# Nanobody recognition of ribosome hibernation promoting factor

The target is ribosome hibernation promoting factor from Verrucomicrobiota.

Target sequence: MKQHDVIISGHNMELTEAIKNMVHEKAEKLFEHDDHIIRMRVELDYDTHNSSHQAEFIAKGQLEVRGNDHFASAATNDLYKSIDDMVSKLDRMLRRRSRMNKVKRKDTHPVDIPAEIPKAS

Starting nanobody sequence: EVQLLESGGGEVQPGGSLRLSCAASGFTDRIPHHSWYRQAPGKQREWVSVIFEDGSIMYAESVKGRFTISRDNAKNTLYLQMSSLRAEDTAVYYCAKFDITDGEEDYYWGQGTLVTVKP

Structure prediction before any mutation:
């Protein structure tokens, strides 16, 4: 089994083992879909400045990825849903169209590609 | 053309303060998040802070409590208020903007503004 680098922090709430396990379970889907993820950071917060009867749990996520990072957040009255919504946003960002042929780089050359099979290495 | 232009960098003594600005131009599509990065000489570029579309914020641990990100959506401008600056904060600071247009993702970077904290 692979160990995935997920860093979890909490603000205005206690991080129980149950919460940590749930975050790891949800994050595992992202790592399974993309081998380029280096690390995920998750920050969970309980909003205590709410002047209405709405309590909000905020889940914020950063995926450190080779190339560009991805960020998402979600806030609802249910911590589990906030985490799930945040992870779903990140998953959509990872899954969108192929980027292999659309990325413009400041390379000195587009490849004038020989059609040969690459050498074994 | 889409552009991000950072400003506000300079030299400062340890313990000093600076405010960086990032003015965006060239498009007005919804932007899920704005972020600051920095790159010290000889090091990899590192993430500093992000502000999300809904206004929520994350900071890198090394800057929590010292830096404050904010934005002005009407001016499409991102700010980074830096306080209690240390020598280790010396870097070129970049803003970055993520945009989704017609199902395509584009990540835009500024050219950077240099912050030097004199030892």
């Amino acid at each position: 089994m692979k160990q995935h680098d997920v860093i979890i922090s909490g603000h205005n709430m206690e991080l129980t083992e149950a919460i940590k396990n749930m975050v790891h379970e949800k994050a595992e889907k992202l790592f399974e879909h993309d081998d380029h993820i280096i690390r995920m950071r998750v920050e969970l917060d309980y909003d205590t400045h709410n002047s209405s009867h709405q309590a909000e749990f905020i889940a914020k996520g950063q995926l450190e990825v080779r190339g560009n990072d991805h960020f998402a957040s979600a806030a609802t009255n249910d911590l589990y849903k906030s985490i799930d919504d945040m992870v779903s946003k990140l998953d959509r960002m990872l899954r969108r169209r192929s980027r292999m042929n659309k990325v413009k780089r400041k390379d000195t050359h587009p490849v004038d590609i020989p059609a040969e099979i690459p050498k074994a290495s | 053309e889409v552009q991000l232009l950072e400003s506000g960098g300079g030299e400062v003594q340890p313990g000093g303060s600076l405010r960086l600005s990032c003015a965006a131009s060239g498009f007005t599509d919804r932007i899920p998040h704005h972020s600051w990065y920095r790159q010290a000489p000889g090091k990899q570029r590192e993430w500093v802070s992000v502000i999300f579309e809904d206004g929520s914020i994350m900071y890198a641990e090394s800057v929590k409590g010292r830096f404050t990100i904010s934005r002005d959506n009407a001016k499409n401008t991102l700010y980074l208020q830096m306080s209690s600056l240390r020598a280790e904060d010396t870097a070129v600071y970049y803003c970055a903007k993520f945009d989704i247009t017609d199902g395509e993702e584009d990540y835009y970077w500024g050219q950077g503004t240099l912050v030097t904290v004199k030892p």

All structures and binding effects here are computed predictions that await experimental testing.

Design 1. The starting nanobody receives F98N and D106R in its third binding loop, CDR3, where neither original residue keeps a steady contact with the target. The pair is predicted to improve binding, and this design becomes the parent, the best so far and the base for further mutations. The nanobody shifts on the target, but neither new side chain finds a lasting partner, so the contacts do not explain the gain.

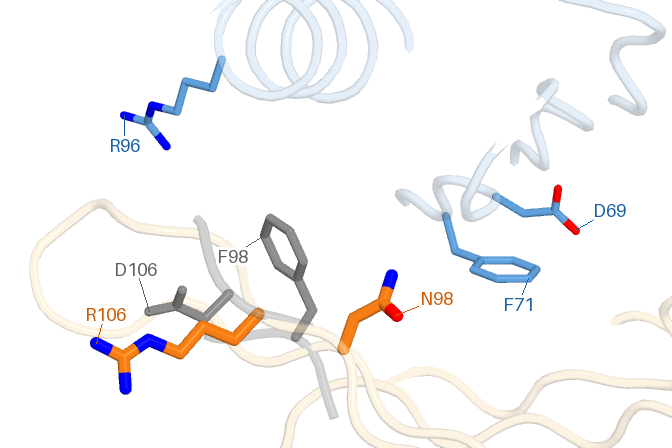
F98N and D106R are shown with old side chains in gray, new ones in orange, and target D69, F71 and R96 in blue. Only one of the repeated predictions is pictured each time, with dashes for its possible hydrogen bonds; some don't hold up in repeat predictions, and the text doesn't count them.

Design 2. V50W enlarges a CDR2 valine that rests against target F71, and R106F replaces a CDR3 arginine with no stable contact. Computed binding goes down sharply, and the parent stays. No reliable bound arrangement emerges, so new contacts cannot be assigned. Tryptophan may be too bulky for the space beside target F71, although R106F could also contribute.

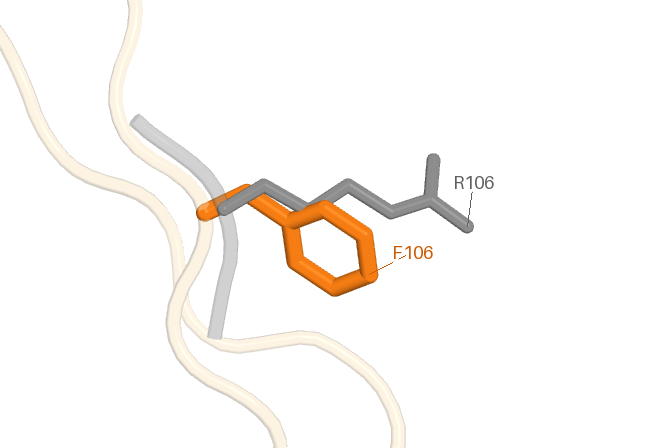
R106F is shown with the variant laid onto the parent's pose, with no target residue near enough to draw.

Design 3. S35Y changes a CDR1 serine that grazes target F71, while V50G removes the valine side chain lying against the same ring. The result is a large predicted loss, and neither mutation is kept. The nanobody again cannot be placed with confidence. Glycine may leave a hydrophobic contact unfilled, tyrosine may crowd the ring, or both.

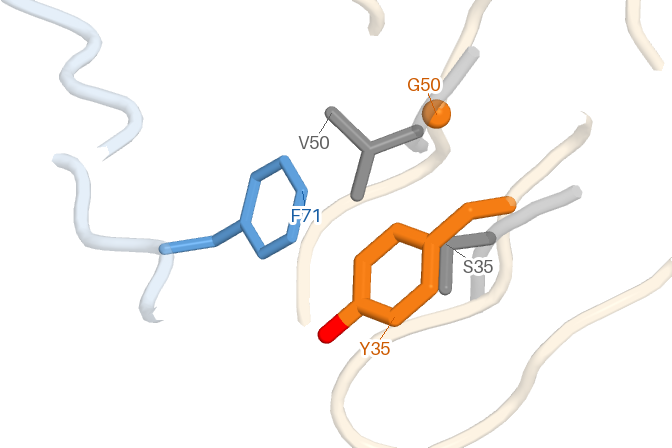
S35Y and V50G are shown with target F71.

Design 4. I100W and Y107E alter CDR3. The isoleucine only brushes M93 and R96 on a target helix, whereas the tyrosine packs against target N68 and hydrogen-bonds to H70 and the backbone of D69. These mutations are expected to reduce affinity and are dropped. In a shifted pose, the tryptophan lies against target R96 and M100, but the glutamate merely skims G67 and N68. Losing the tyrosine's interactions probably outweighs the added helix contact.

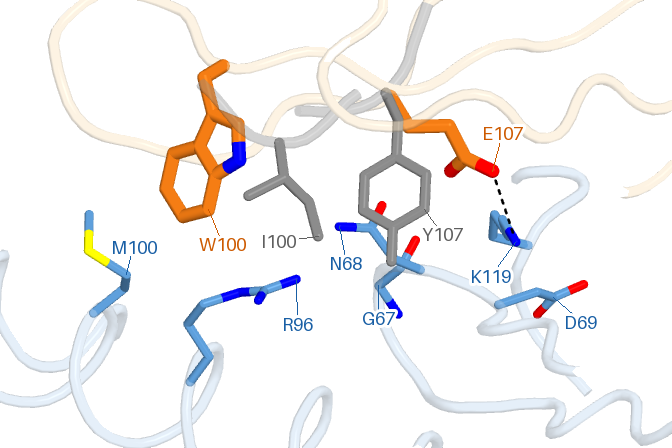
I100W and Y107E are shown with target N68, D69, R96 and M100, the parent laid onto the new pose.

Design 5. S56M replaces a CDR2 serine lying against target K60, and G103M replaces a CDR3 glycine in faint contact with target R96. Predicted binding is essentially unchanged, so the parent remains. Binder M56 meets target I58 and K60, while binder M103 just reaches target M100. As the pose adjusts, binder I100 and T101 engage target R96 through packing and a backbone hydrogen bond, respectively. The cost of ordering flexible methionines may offset these additions.

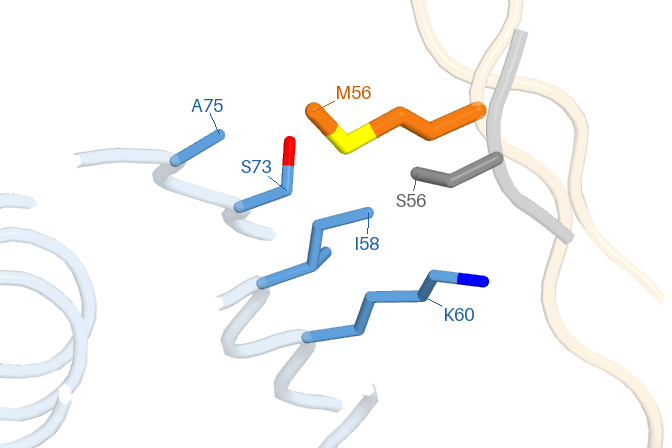
S56M is shown with target I58, K60, S73 and A75.

Design 6. E105W is paired with Y107E in CDR3. The parent's E105 lightly touches target H70, M93 and R97, and its Y107 engages target N68, D69 and H70. The combination is predicted to impair binding and is set aside. The nanobody moves, leaving the tryptophan in marginal contact with target R96 and R97. The new glutamate still packs against target N68 but makes neither of the tyrosine's hydrogen bonds, a likely source of the loss.

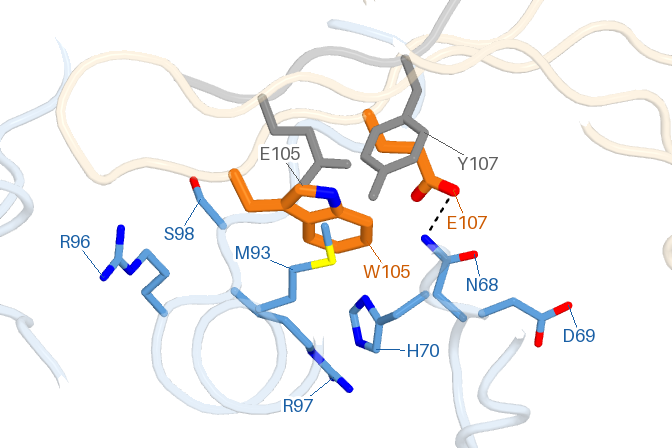
E105W and Y107E are shown with target N68, D69, H70, R96 and R97.

Design 7. E105Y puts tyrosine in place of the same loosely engaged glutamate, and Y107E again removes the ring that contacts target N68, D69 and H70. Predicted binding is reduced, and the parent stands. In the altered pose, binder Y105 packs against target H70 and M100, and binder E107 contacts and hydrogen-bonds to target N68. Framework W47 loses target R41. The new interactions apparently fail to repay those given up.

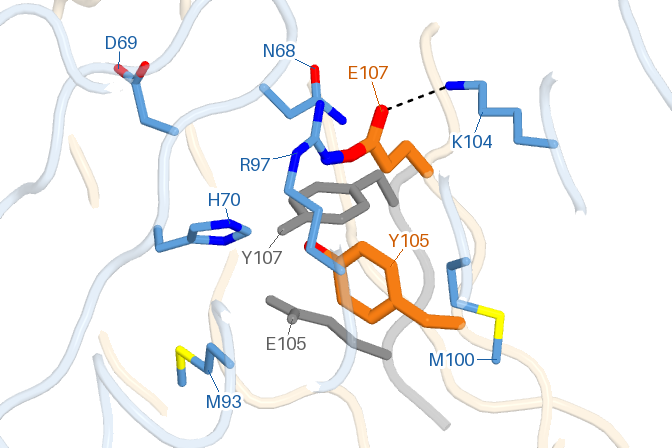
E105Y and Y107E are shown with target N68, D69, H70 and M100.

Design 8. F52E accompanies Y107E. The CDR2 phenylalanine covers K60, F71, A72 and S73 on the target's strands, and the tyrosine holds the neighboring stretch from N68 to H70. Computed binding falls steeply, and both mutations are discarded. There is no dependable model of the complex. A plausible cause is that glutamate at binder position 52 removes nonpolar packing and brings a charge that is costly to bury, adding to any penalty from Y107E.

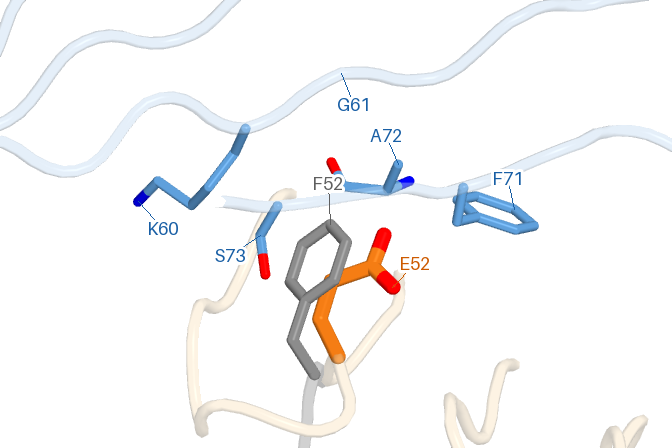
F52E is shown with target K60, F71, A72 and S73, the variant laid onto the parent's pose.

Design 9. I57T changes a CDR2 residue that forms a backbone hydrogen bond with target K60. E105R reverses the charge of the glutamate that brushes target H70, M93 and R97. Predicted affinity stays about level, and the parent is retained. Despite a change of pose, the threonine preserves the backbone bond, which should depend little on the side chain. The arginine only grazes target M93, perhaps too loosely for its charge to matter.

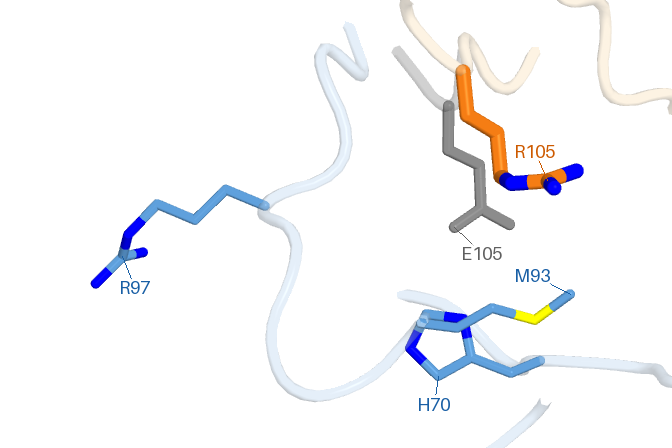
E105R is shown with target H70, M93 and R97.

Design 10. F52I trims the CDR2 side chain spanning target K60, F71, A72 and S73, and I100Y enlarges the CDR3 residue that skims target M93 and R96. The pair is expected to enhance affinity and gives the new parent. The isoleucine gives up target K60 but retains the other partners, and the tyrosine packs against target R96. The pose also shifts, and binder S56 gains a hydrogen bond to target S73. A smaller hydrophobic residue may seat CDR2 better while tyrosine reaches the helix, but their contributions cannot be separated.

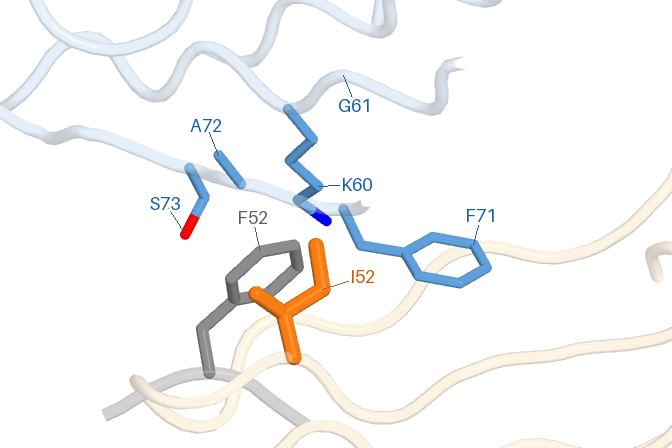
F52I is shown with target K60, G61, F71, A72 and S73.

Design 11. V50W and I52Y introduce aromatic rings into CDR2, where the valine contacts target F71 and the isoleucine contacts target F71, A72 and S73. A large predicted loss follows, and neither is carried forward. The tyrosine keeps the isoleucine's partners and the tryptophan meets target K60 and F71, but the nanobody moves and its M58 loses target G61 and Q62. Added bulk may pry CDR2 from the strands, consistent with the result for V50W in design 2.

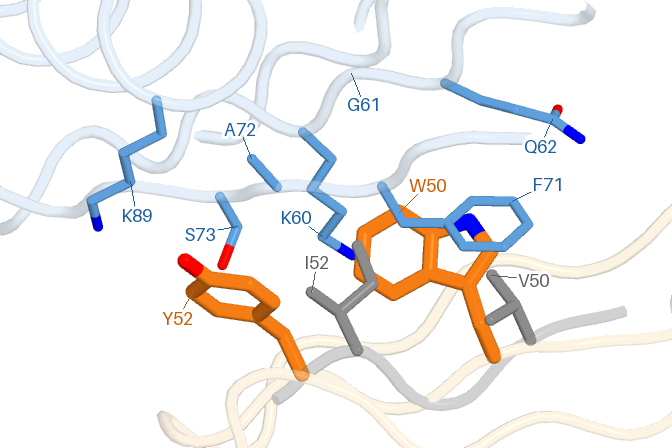
V50W and I52Y are shown with target K60, G61, Q62, F71, A72 and S73.

Design 12. I57T revisits the residue whose backbone bonds with target K60, and E104Y replaces a CDR3 glutamate that has no regular partner. Computed binding hardly moves, leaving the parent in place. The backbone bond survives and the new tyrosine rests on target M100, but in the shifted pose binder Y107 loses its hydrogen bond to the target D69 backbone. The gain and loss may cancel.

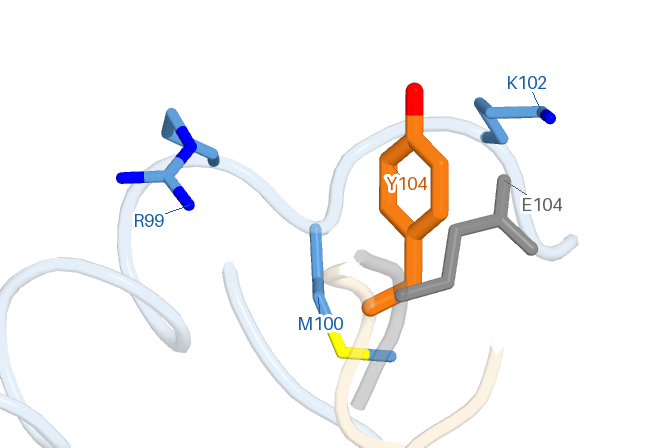
E104Y is shown with target R99, M100 and K102, the parent laid onto the new pose.

Design 13. E104F changes the same unengaged glutamate, while Y107E replaces a tyrosine that now contacts target N68 and bonds to the D69 backbone. This design is predicted to impair binding and is not kept. With the nanobody repositioned, the phenylalanine packs against target R99 and M100, and the glutamate forms a hydrogen bond to target N68 and a salt bridge with R97. Since design 12 tolerates a ring at binder position 104, Y107E is the likelier cause. Its new polar contacts may not repay the cost of stripping water from a carboxylate near acidic target D69.

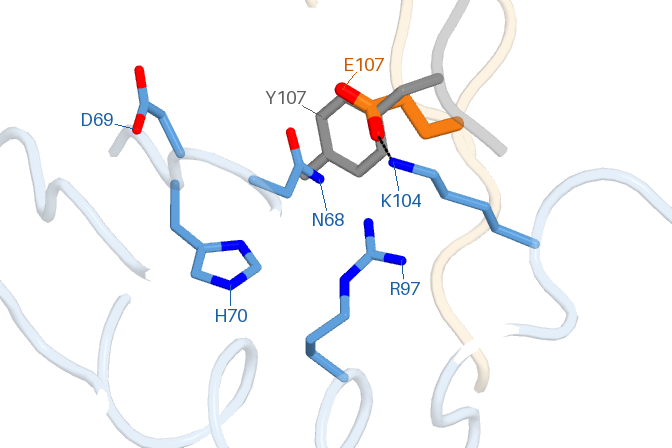
Y107E is shown with target N68, D69, H70, R97 and K104.

Design 14. H33T shrinks a CDR1 residue lying against target F71, and E105Y replaces a glutamate in slight contact with target H70 and R97. Computed binding goes up, and this design becomes the parent. The threonine still meets target F71, while the tyrosine packs against target N68, H70 and R97 and hydrogen-bonds to the D69 backbone, a bond that binder Y107 gives up. In the new pose, binder Y100 trades target R96 for M93 and a hydrogen bond to H70, and framework W47 loses target R41. A better CDR3 fit between the target's loop and helix may explain the gain, though H33T may share the credit.

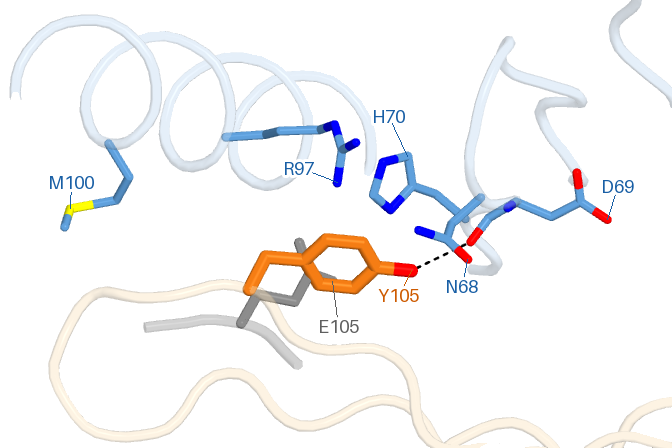
E105Y is shown with target N68, D69, H70, R97 and M100.

Design 15. D102G removes a CDR3 aspartate with no persistent contact, and Y107S shortens a tyrosine that now packs only against target N68. Predicted binding is about the same, and the parent is kept. The glycine remains unengaged and the serine scarcely reaches target N68. As the pose changes, binder Y100 regains target R96, while binder E104 loses a contact with target M100. The ring at binder position 107 probably matters less now that Y105 supplies the backbone hydrogen bond, and serine, unlike glutamate, adds no charge.

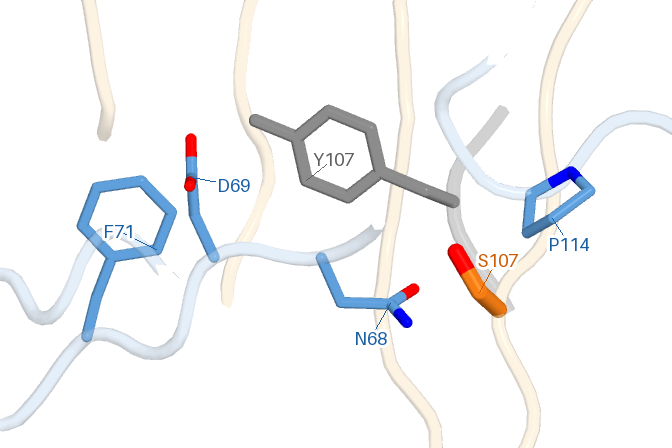
Y107S is shown with target N68, D69, F71 and P114.

Design 16. I52D and D54T alter CDR2, where the isoleucine lies against target F71 and A72 and the aspartate hydrogen-bonds to target S73. They are expected to reduce affinity greatly and are dropped. Binder D52 contacts target F71 and takes over the bond to S73, which binder T54 hardly touches. The pose shifts: binder T33 and W47 both lose target F71, and binder M58 exchanges target E43 for R41 and F71. As in design 8, a charge beside the target's aromatic ring may disrupt hydrophobic packing, although D54T could add to the loss.

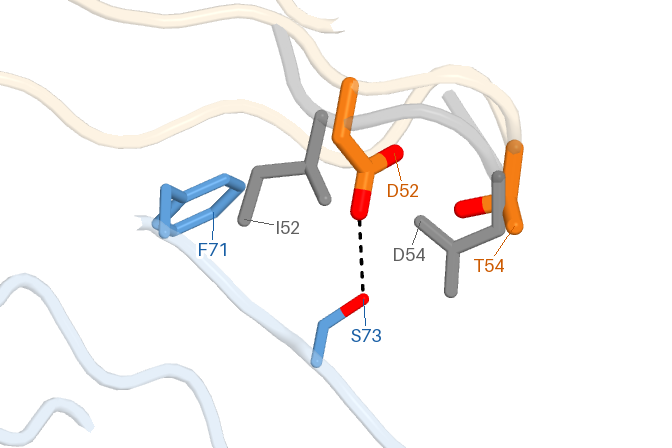
I52D and D54T are shown with target F71 and S73, the parent laid onto the new pose.

Design 17. R30S replaces a CDR1 arginine with no steady partner, and I57T again changes the residue backbone-bonded to target K60. There is no clear predicted gain or loss, so the parent stays. The serine makes no lasting contact and the threonine keeps the bond, which probably explains the tolerance. The pose nevertheless shifts: binder N98 replaces Y100 in bonding to target H70, and binder Y105 takes over target M93 from Y100, also gaining target R96 and leaving N68.

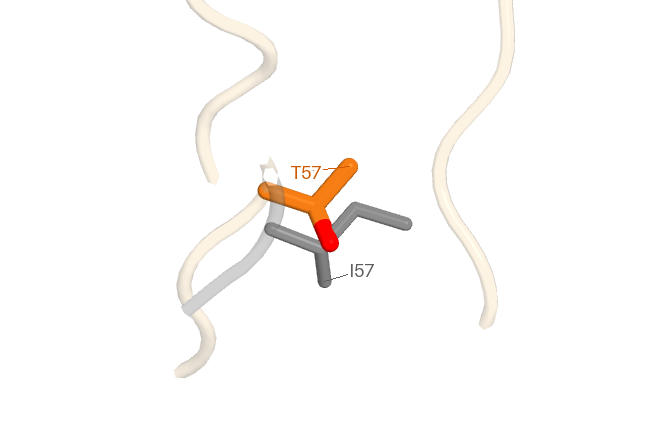
I57T is shown with no target residue close enough to draw.

The best design overall is design 14, which carries H33T, F52I, F98N, I100Y, E105Y and D106R. Its predicted binding is greatly improved over the starting nanobody, and its interface is modelled with confidence.

Final sequence: EVQLLESGGGEVQPGGSLRLSCAASGFTDRIPTHSWYRQAPGKQREWVSVIIEDGSIMYAESVKGRFTISRDNAKNTLYLQMSSLRAEDTAVYYCAKNDYTDGEYRYYWGQGTLVTVKP

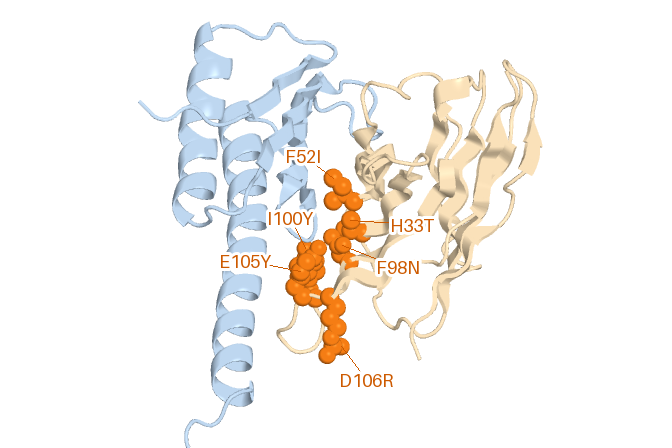
The final complex is shown with the target in pale blue, the nanobody in pale orange and the mutated side chains as orange spheres.

The predictions favor a binder that surrounds target F71 with uncharged side chains, here T33, W47, V50 and I52. Binder position 50 appears to suit a compact hydrophobic residue, and position 52 accepts isoleucine or phenylalanine. Around this center, binder M58 packs across the target's strands, and binder D54 and S56 hydrogen-bond to target S73. Framework Y37 bonds to target D69, and framework K64 pairs with target E43. Binder position 57 works through its backbone and tolerates isoleucine or threonine.

In CDR3, the predictions favor tyrosines at positions 100 and 105, which combine packing on the target helix with hydrogen bonds to target H70 and the D69 backbone. Binder position 107 appears to prefer tyrosine in the earlier parents but accepts serine once Y105 makes that backbone bond. Extra bulk at binder positions 56, 103 and 104 adds contacts without an evident predicted benefit.

The binder changes to avoid are tryptophan or glycine at position 50 and acidic residues at 52 or 107. Each appears only alongside another mutation, so its individual effect is inferred, but every design containing one is predicted to bind more weakly than its parent.